Substitutions in a minibinder against a coral snake GOLD domain protein

The target was a GOLD domain-containing protein from the coral snake Micrurus corallinus, possibly a single domain of the full protein. The binder had 67 residues.

Target sequence: MAVQSLLLFDLSSTANSRWQFMSDRADIGFGVYLKTKVGSHQHAGEMTEVCHNQRYNAHLVPEDGSLTCPDAGIYVLRFDNTYSYLYAKKISYTVEVLLPDKKWEQKFQKLDEQNQRVENNHA

Starting binder sequence: QIFRVRATTEIPSRNDHHDYPVVVDPEATEDGDRVRLEISDDGELYLVFEDEDGEVLMRALLVEEEQ

Co-folded model of the target and the binder:
């Protein structure tokens, strides 16, 4: 049985994820999950379902979706063809992730590190 | 910042054990950001998205499940 997943690591609760997918001839199963364990391989039933897993007629019209991440963690976009006995599915997809402005975060981190180094020198 | 992954693949049927290639086109959308490949201790290949200072912003991994 065949499943393909895209794992997105280190997403924050403010991250936004958007996707579009198409299949070439027939429907495809798709869902989005949040992992509940770090580093372990997890079956779909062991993860938190964030977008309901269902079959989409992505061969008729491209399927679009989006998610504002409710929690920080590892998100899994999962394509499922396990219900199809005879037909492989050609899938094309685009996933976009919008992250906070890292340059501002780096400035704050540099200032904090400088303060920590000064404290360590006096210790 | 926007990070984009484009992929084209063929997902086997239930009774098909043939492995199909995955074409992946990762992209970072700001100047100075970059994408590199990293092999984990378990031998998995990650797409690593970094800023211009080499700080990791996000990782992505494609996984195929077989029975």
């Amino acid at each position: 049985m065949a499943v393909q997943s895209l794992l997105l690591f280190d997403l924050s609760s403010t991250a936004n994820s958007r996707w579009q997918f198409m299949s070439d001839r027939a429907d495809i199963g798709f869902g989005v999950y949040l992992k509940t364990k770090v580093g372990s391989h997890q079956h779909a039933g062991e993860m938190t379902e964030v977008c309901h897993n269902q079959r989409y007629n992505a061969h008729l019209v491209p399927e679009d979706g989006s998610l504002t991440c409710p929690d920080a963690g590892i998100y899994v976009l999962r394509f499922d063809n396990t219900y199809s006995y005879l037909y492989a599915k050609k899938i094309s997809y685009t996933v976009e992730v919008l992250l906070p402005d890292k340059k501002w975060e780096q400035k704050f981190q540099k200032l904090d590190e400088q303060n920590q180094r000064v404290e360590n020198n006096h210790a | 910042q926007i990070f984009r992954v484009r992929a084209t693949t063929e997902i086997p049927s239930r009774n098909d054990h043939h492995d199909y290639p995955v074409v992946v086109d990762p992209e970072a959308t700001e100047d100075g950001d970059r994408v590199r490949l990293e092999i984990s201790d378990d031998g998995e290949l990650y797409l690593v998205f970094e800023d211009e200072d080499g700080e990791v912003l996000m990782r992505a991994l494609l996984v195929e499940e077989e029975q």

The site consisted mainly of two target strands, V3 to F9 and K89 to L99, and the loop around Y85. In the starting model, binder strand 5 paired with the former and strand 1 with the latter, while the turn after strand 1 met the loop. All structures, and all judgments of whether binding rose, fell or held steady, came from computation rather than measurement. Each variant was built on and compared with the baseline, the best design up to that point.

1. P12L was predicted to be harmless, and the baseline was kept. In the binder loop after strand 1, proline had rested on target A2. Leucine gave up that contact but formed a backbone hydrogen bond with target M1, possible because it has the amide hydrogen that proline lacks. The backbone bond to target N81 remained, and the exchange may have been roughly even.

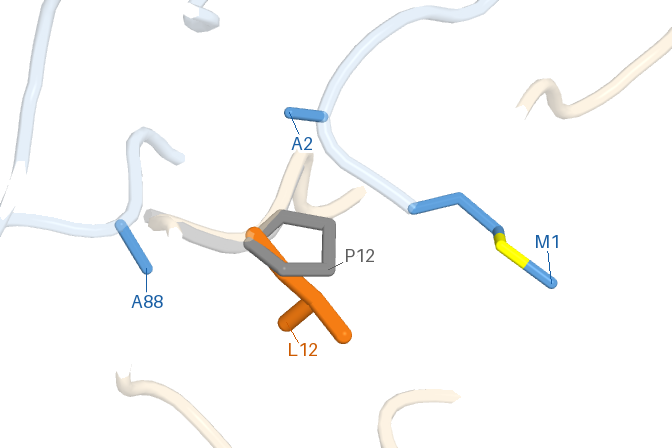
Binder substitution P12L near target M1, A2 and A88, with the old side chain gray, the new one orange and target residues blue. Only one of the repeated predictions is pictured each time, with dashes for its possible hydrogen bonds; the text counts only contacts that most of the models share.

2. I2T with L62Y scored below the baseline. On binder strand 1, isoleucine had packed against target E96 and L98, whereas threonine only grazed target V97 and L98. On strand 5, tyrosine lay against target S5 in place of leucine's contact with target L6, and binder R59 lost its backbone bond to target F9. Poorer nonpolar packing was a plausible cause, although neither substitution was tested alone.

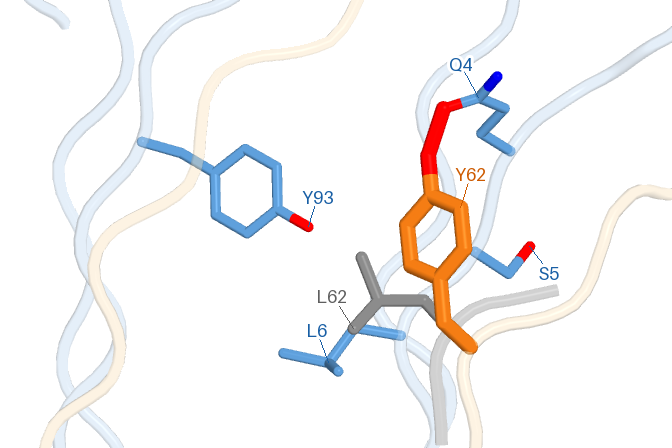
Binder substitution L62Y with target Q4, S5, L6 and Y93.

3. L57K with L62D was predicted to weaken binding. Both put charges in place of leucines on binder strand 5. K57 left target K102 and only brushed target Q116, while D62 lost target L6 and found no stable partner. The binder shifted, losing the bond from its R59 to target F9 and the packing of its M58 on target V97. Charge may have suited one or both positions poorly.

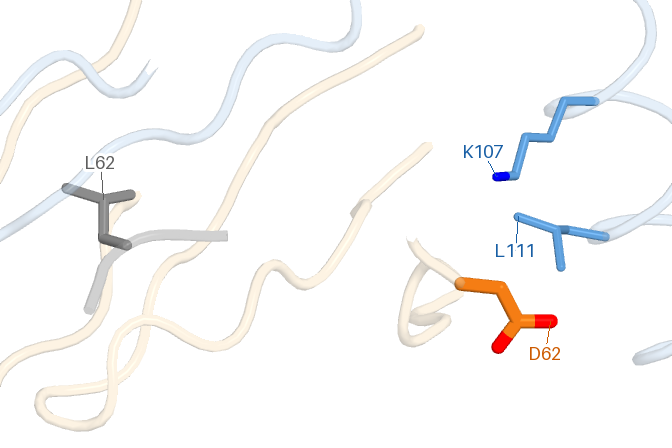
Binder substitution L62D with target K107 and L111, the old binder superimposed on the new pose.

4. L57Y was disfavored by the calculation. Tyrosine packed on target K103 instead of K102, binder R59 again lost its backbone bond to target F9, and binder R6 no longer touched target T94. The larger ring may have disturbed the pairing at this end of strand 5.

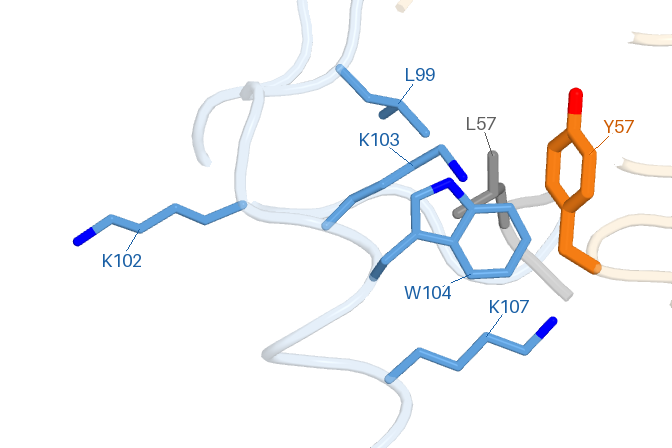
Binder substitution L57Y with target L99, K102, K103, W104 and K107.

5. With P12Y and E65D, predicted affinity was lower. Binder Y12 kept the backbone bond to target N81 but not the packing on target A2. At the end of strand 5, glutamate had made a backbone bond with target V3 and packed on target V3 and H41; the shorter aspartate merely skimmed target Q4. Either loss could have loosened the hold near the target's N-terminus.

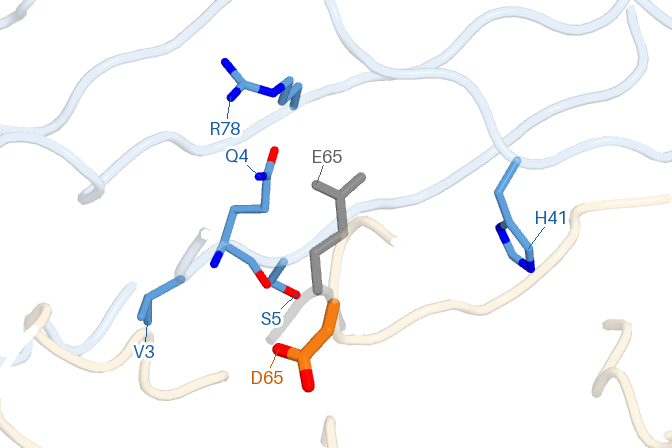
Binder substitution E65D with target V3, Q4, S5, H41 and R78.

6. D16Q was predicted to strengthen binding and was carried forward. Aspartate at this binder loop position had no lasting target contact, and glutamine made only glancing ones with target L86 and A88. Binder E65 gained a backbone bond with target M1 and lost its packing on target H41. A neutral amide may sit more easily than a charge beside nonpolar residues, but the contacts offered little explanation.

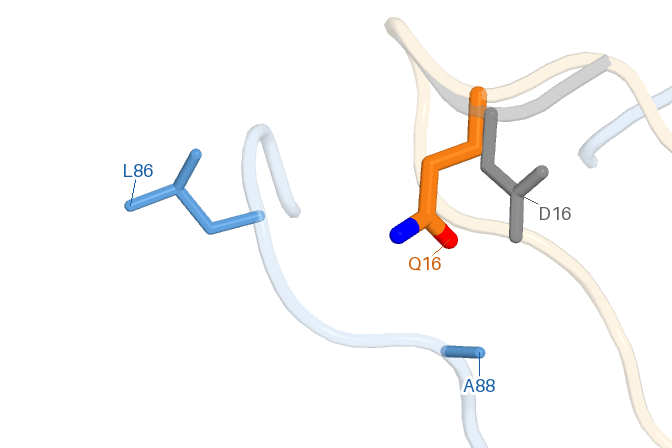
Binder substitution D16Q with target L86 and A88.

7. V5I with T9A scored above the baseline, and both were retained. These strand 1 positions kept their backbone bonds with target V95 and I91, respectively. Isoleucine, one carbon larger than valine, added packing on target L6, while alanine gave up threonine's hydrogen bond and packing with target Q4. Binder R6 gained a hydrogen bond to target T94. Fuller nonpolar packing may have helped, but the two effects could not be separated.

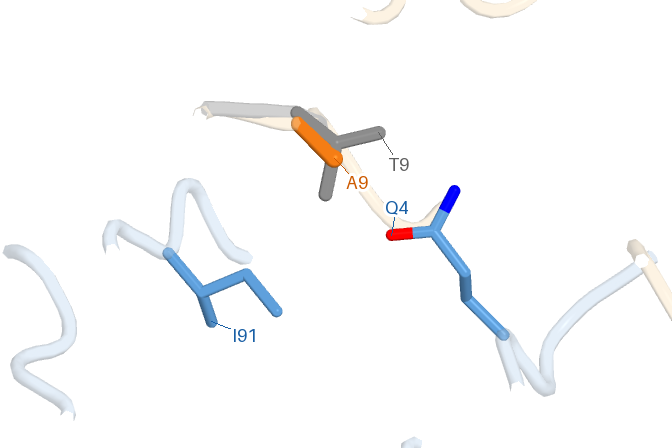
Binder substitution T9A with target Q4 and I91.

8. E10D was predicted to be very harmful. Near the end of binder strand 1, glutamate had packed on target A88; aspartate instead formed a salt bridge with target K90. Binder N15 gained contacts with target Y85, but binder I5, R6 and P12 lost contacts with target L6, T94 and M1, respectively. The shorter side chain may have unsettled the strand at a cost the new charge pair could not offset.

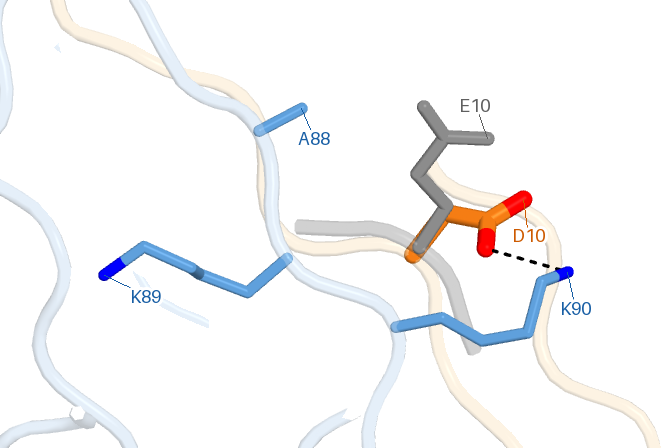
Binder substitution E10D with target A88, K89 and K90.

9. P12Y alone scored below the baseline. Tyrosine preserved the backbone bond to target N81 but lost proline's packing on target M1 and A2, and binder R6 lost its bond to target T94. Unlike leucine in variant 1, it gained no bond to target M1, suggesting that the ring fitted poorly beside the target's N-terminus.

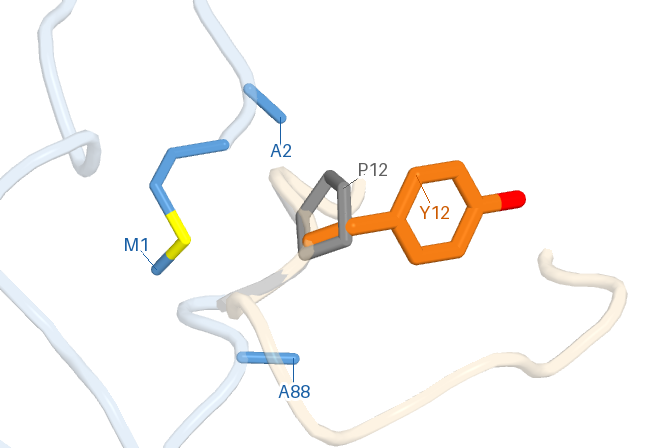
Binder substitution P12Y with target M1, A2 and A88.

10. P12A with R14I left predicted affinity about unchanged and was not adopted. Binder A12 still touched target M1 and added a backbone bond to it. In the same loop, I14 lost arginine's hydrogen bond to target Y85 but packed on target T82 and Y85 and kept the backbone bond with target S84. Both positions appeared tolerant, although opposing effects could have cancelled.

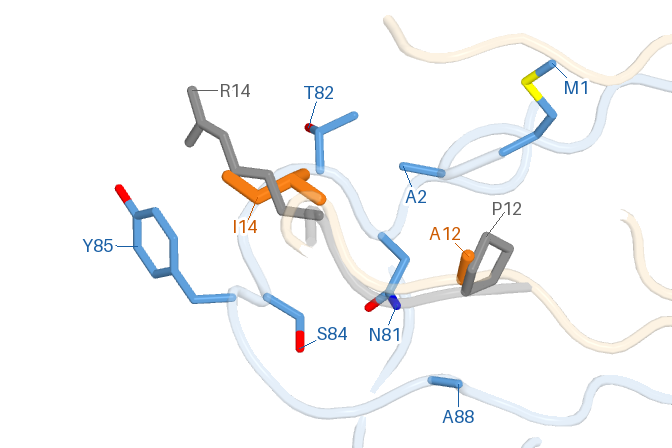
Binder substitutions R14I and P12A with target M1, A2, N81, T82, S84, Y85 and A88.

11. L61F with E65D scored far below the baseline. On binder strand 5, F61 kept the backbone bond with target L7 but packed on that residue instead of target F9. D65 retained a hydrogen bond to target S5 while losing both backbone pairing and packing with target V3. Binder M58 also lost target L11. The strand may have been loosened at both ends, though neither substitution could be blamed individually.

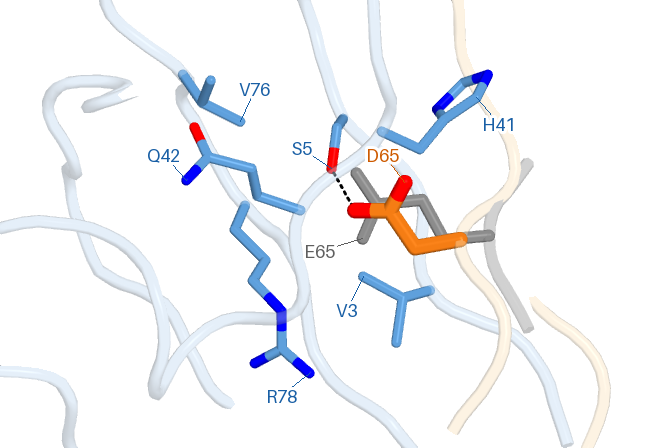
Binder substitution E65D with target V3, S5, H41, Q42, V76 and R78.

12. A7V with E30R was favored by the calculation and became the baseline. On binder strand 1, valine kept alanine's backbone bond and packing with target Y93. In a binder loop, E30 had no steady partner, and arginine came only marginally into contact with target D101 and W104. Valine's preference for strands, or a positive charge near target D101, might have helped; the small contact changes did not distinguish these explanations.

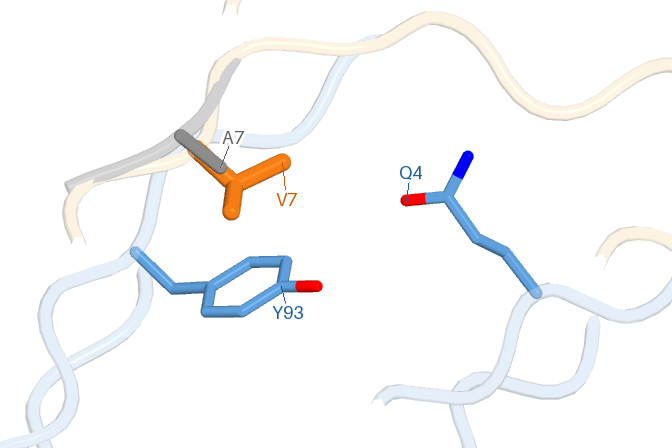
Binder substitution A7V with target Q4 and Y93.

13. R14H was predicted to be neutral, so the baseline stood. Histidine lost arginine's packing on target T82 and Y85 and its hydrogen bond to the latter, keeping only the backbone bond with target S84. Elsewhere, binder D51 gained a salt bridge with target K103. Together with variant 10, this suggested that the backbone mattered more than the side chain at binder position 14.

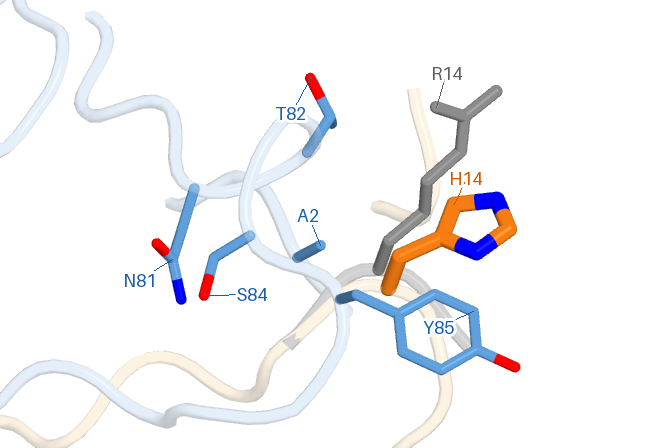
Binder substitution R14H with target A2, N81, T82, S84 and Y85.

14. S13G was predicted to weaken binding greatly. Binder S13 had hydrogen-bonded to the backbone of target Y85 and nestled against target Y85, L86 and Y87. With glycine, the binder could not be placed reliably, so no new contacts could be assigned. Removing the side chain and making the turn more flexible probably cost the binder an anchor on the target loop.

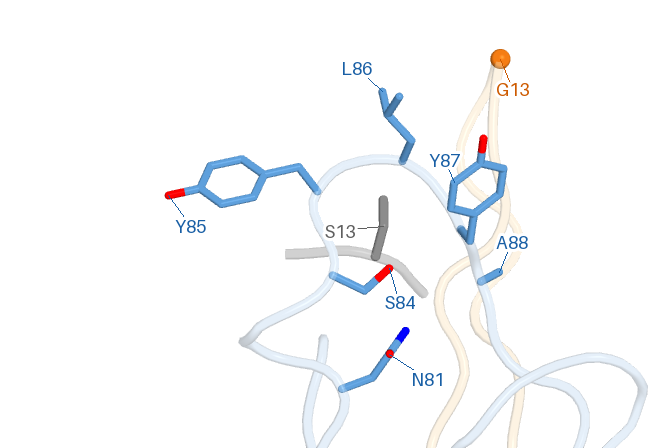
Binder substitution S13G with target N81 and S84 to A88, the variant superimposed on the earlier design's pose.

15. S13G with E65V was also strongly disfavored by the calculation. Besides the serine's contacts, the baseline had binder E65 bonded to target A2, V3 and S5, but the variant gave no dependable model for comparison. Because S13G alone had caused a large drop, the result said little about valine at binder position 65.

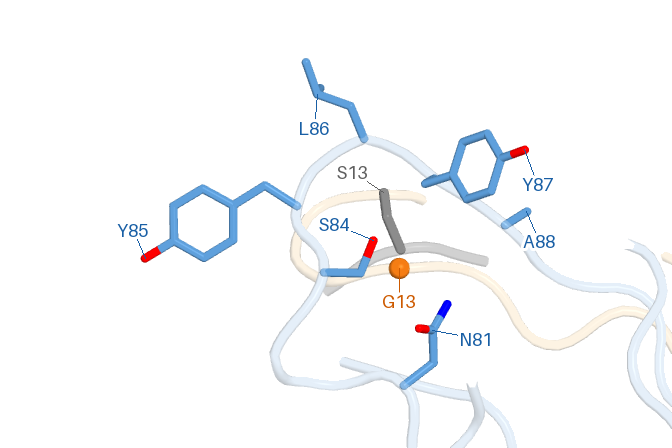
Binder substitution S13G with target N81, S84, Y85, L86, Y87 and A88.

16. For I5V with V7A, which restored two starting residues, predicted affinity was much lower. Both binder positions kept their backbone bonds with target V95 and Y93, and alanine still packed on the tyrosine. Binder E65 lost its backbone bond with target A2 and regained target H41. These modest changes did not explain so large a drop, but the result suggested that the extra bulk at one or both positions mattered.

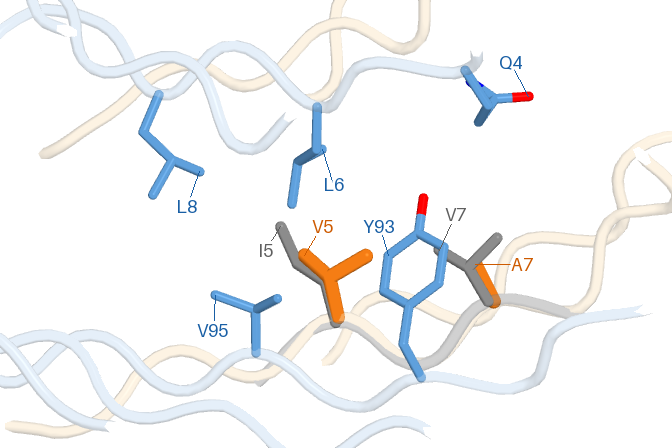
Binder substitutions I5V and V7A with target Q4, L6, L8, Y93 and V95.

17. I5F with E64W was predicted to be harmful. On binder strand 1, phenylalanine added packing on target L6 and V95; on strand 5, tryptophan kept glutamate's contact with target M1 and reached target Q4. However, binder R6 lost target T94 and binder L62 lost target Q4. One or both rings may have gained contacts by crowding their neighbors.

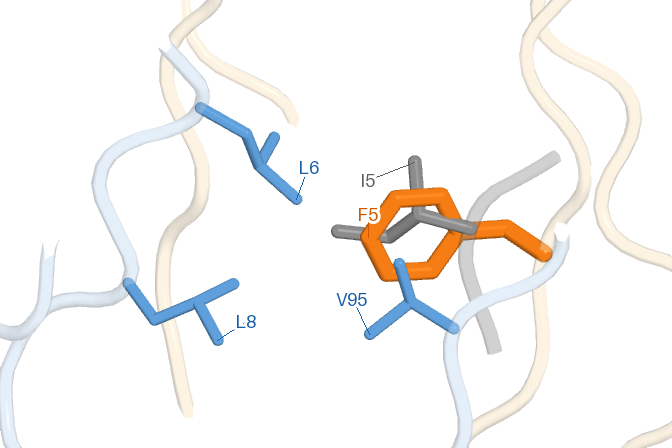
Binder substitution I5F with target L6, L8 and V95.

The best design overall was variant 12, carrying V5I, A7V, T9A, D16Q and E30R. It scored far above the starting binder, and its interface was predicted with confidence.

Final binder sequence: QIFRIRVTAEIPSRNQHHDYPVVVDPEATRDGDRVRLEISDDGELYLVFEDEDGEVLMRALLVEEEQ

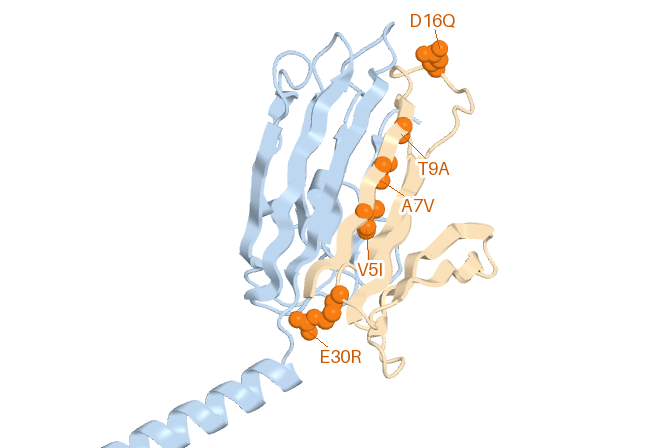
The whole final complex, with the target pale blue, the binder pale orange and side chains that differ from the start shown as orange spheres.

The predictions favored a binder that paired with both target strands and gripped the loop. Backbone bonds joined binder positions 1 to 11 with target K89 to L99, and binder positions 59 to 65 with target A2 to F9. Binder I11 packed among target F79, N81 and I91, although it was never varied. Medium, branched nonpolar residues were favored at binder positions 5 and 7, judged as a pair. Serine at position 13 appeared to anchor the target loop, glutamate was strongly preferred to aspartate at 10, glutamine to aspartate at 16, and leucine to tyrosine at 57. Binder positions 12 and 14 were more permissive, and A9 and R30 were favored only alongside other substitutions.

The calculations argued against glycine at binder position 13, aspartate at 10 and tyrosine at 12 or 57. Less certainly, since these were varied only in pairs, they supported keeping binder I2, L61, L62 and E65, and avoiding aromatic rings at 5 and 64 or charges at 57 and 62. An added salt bridge or extra packing did not by itself raise predicted affinity.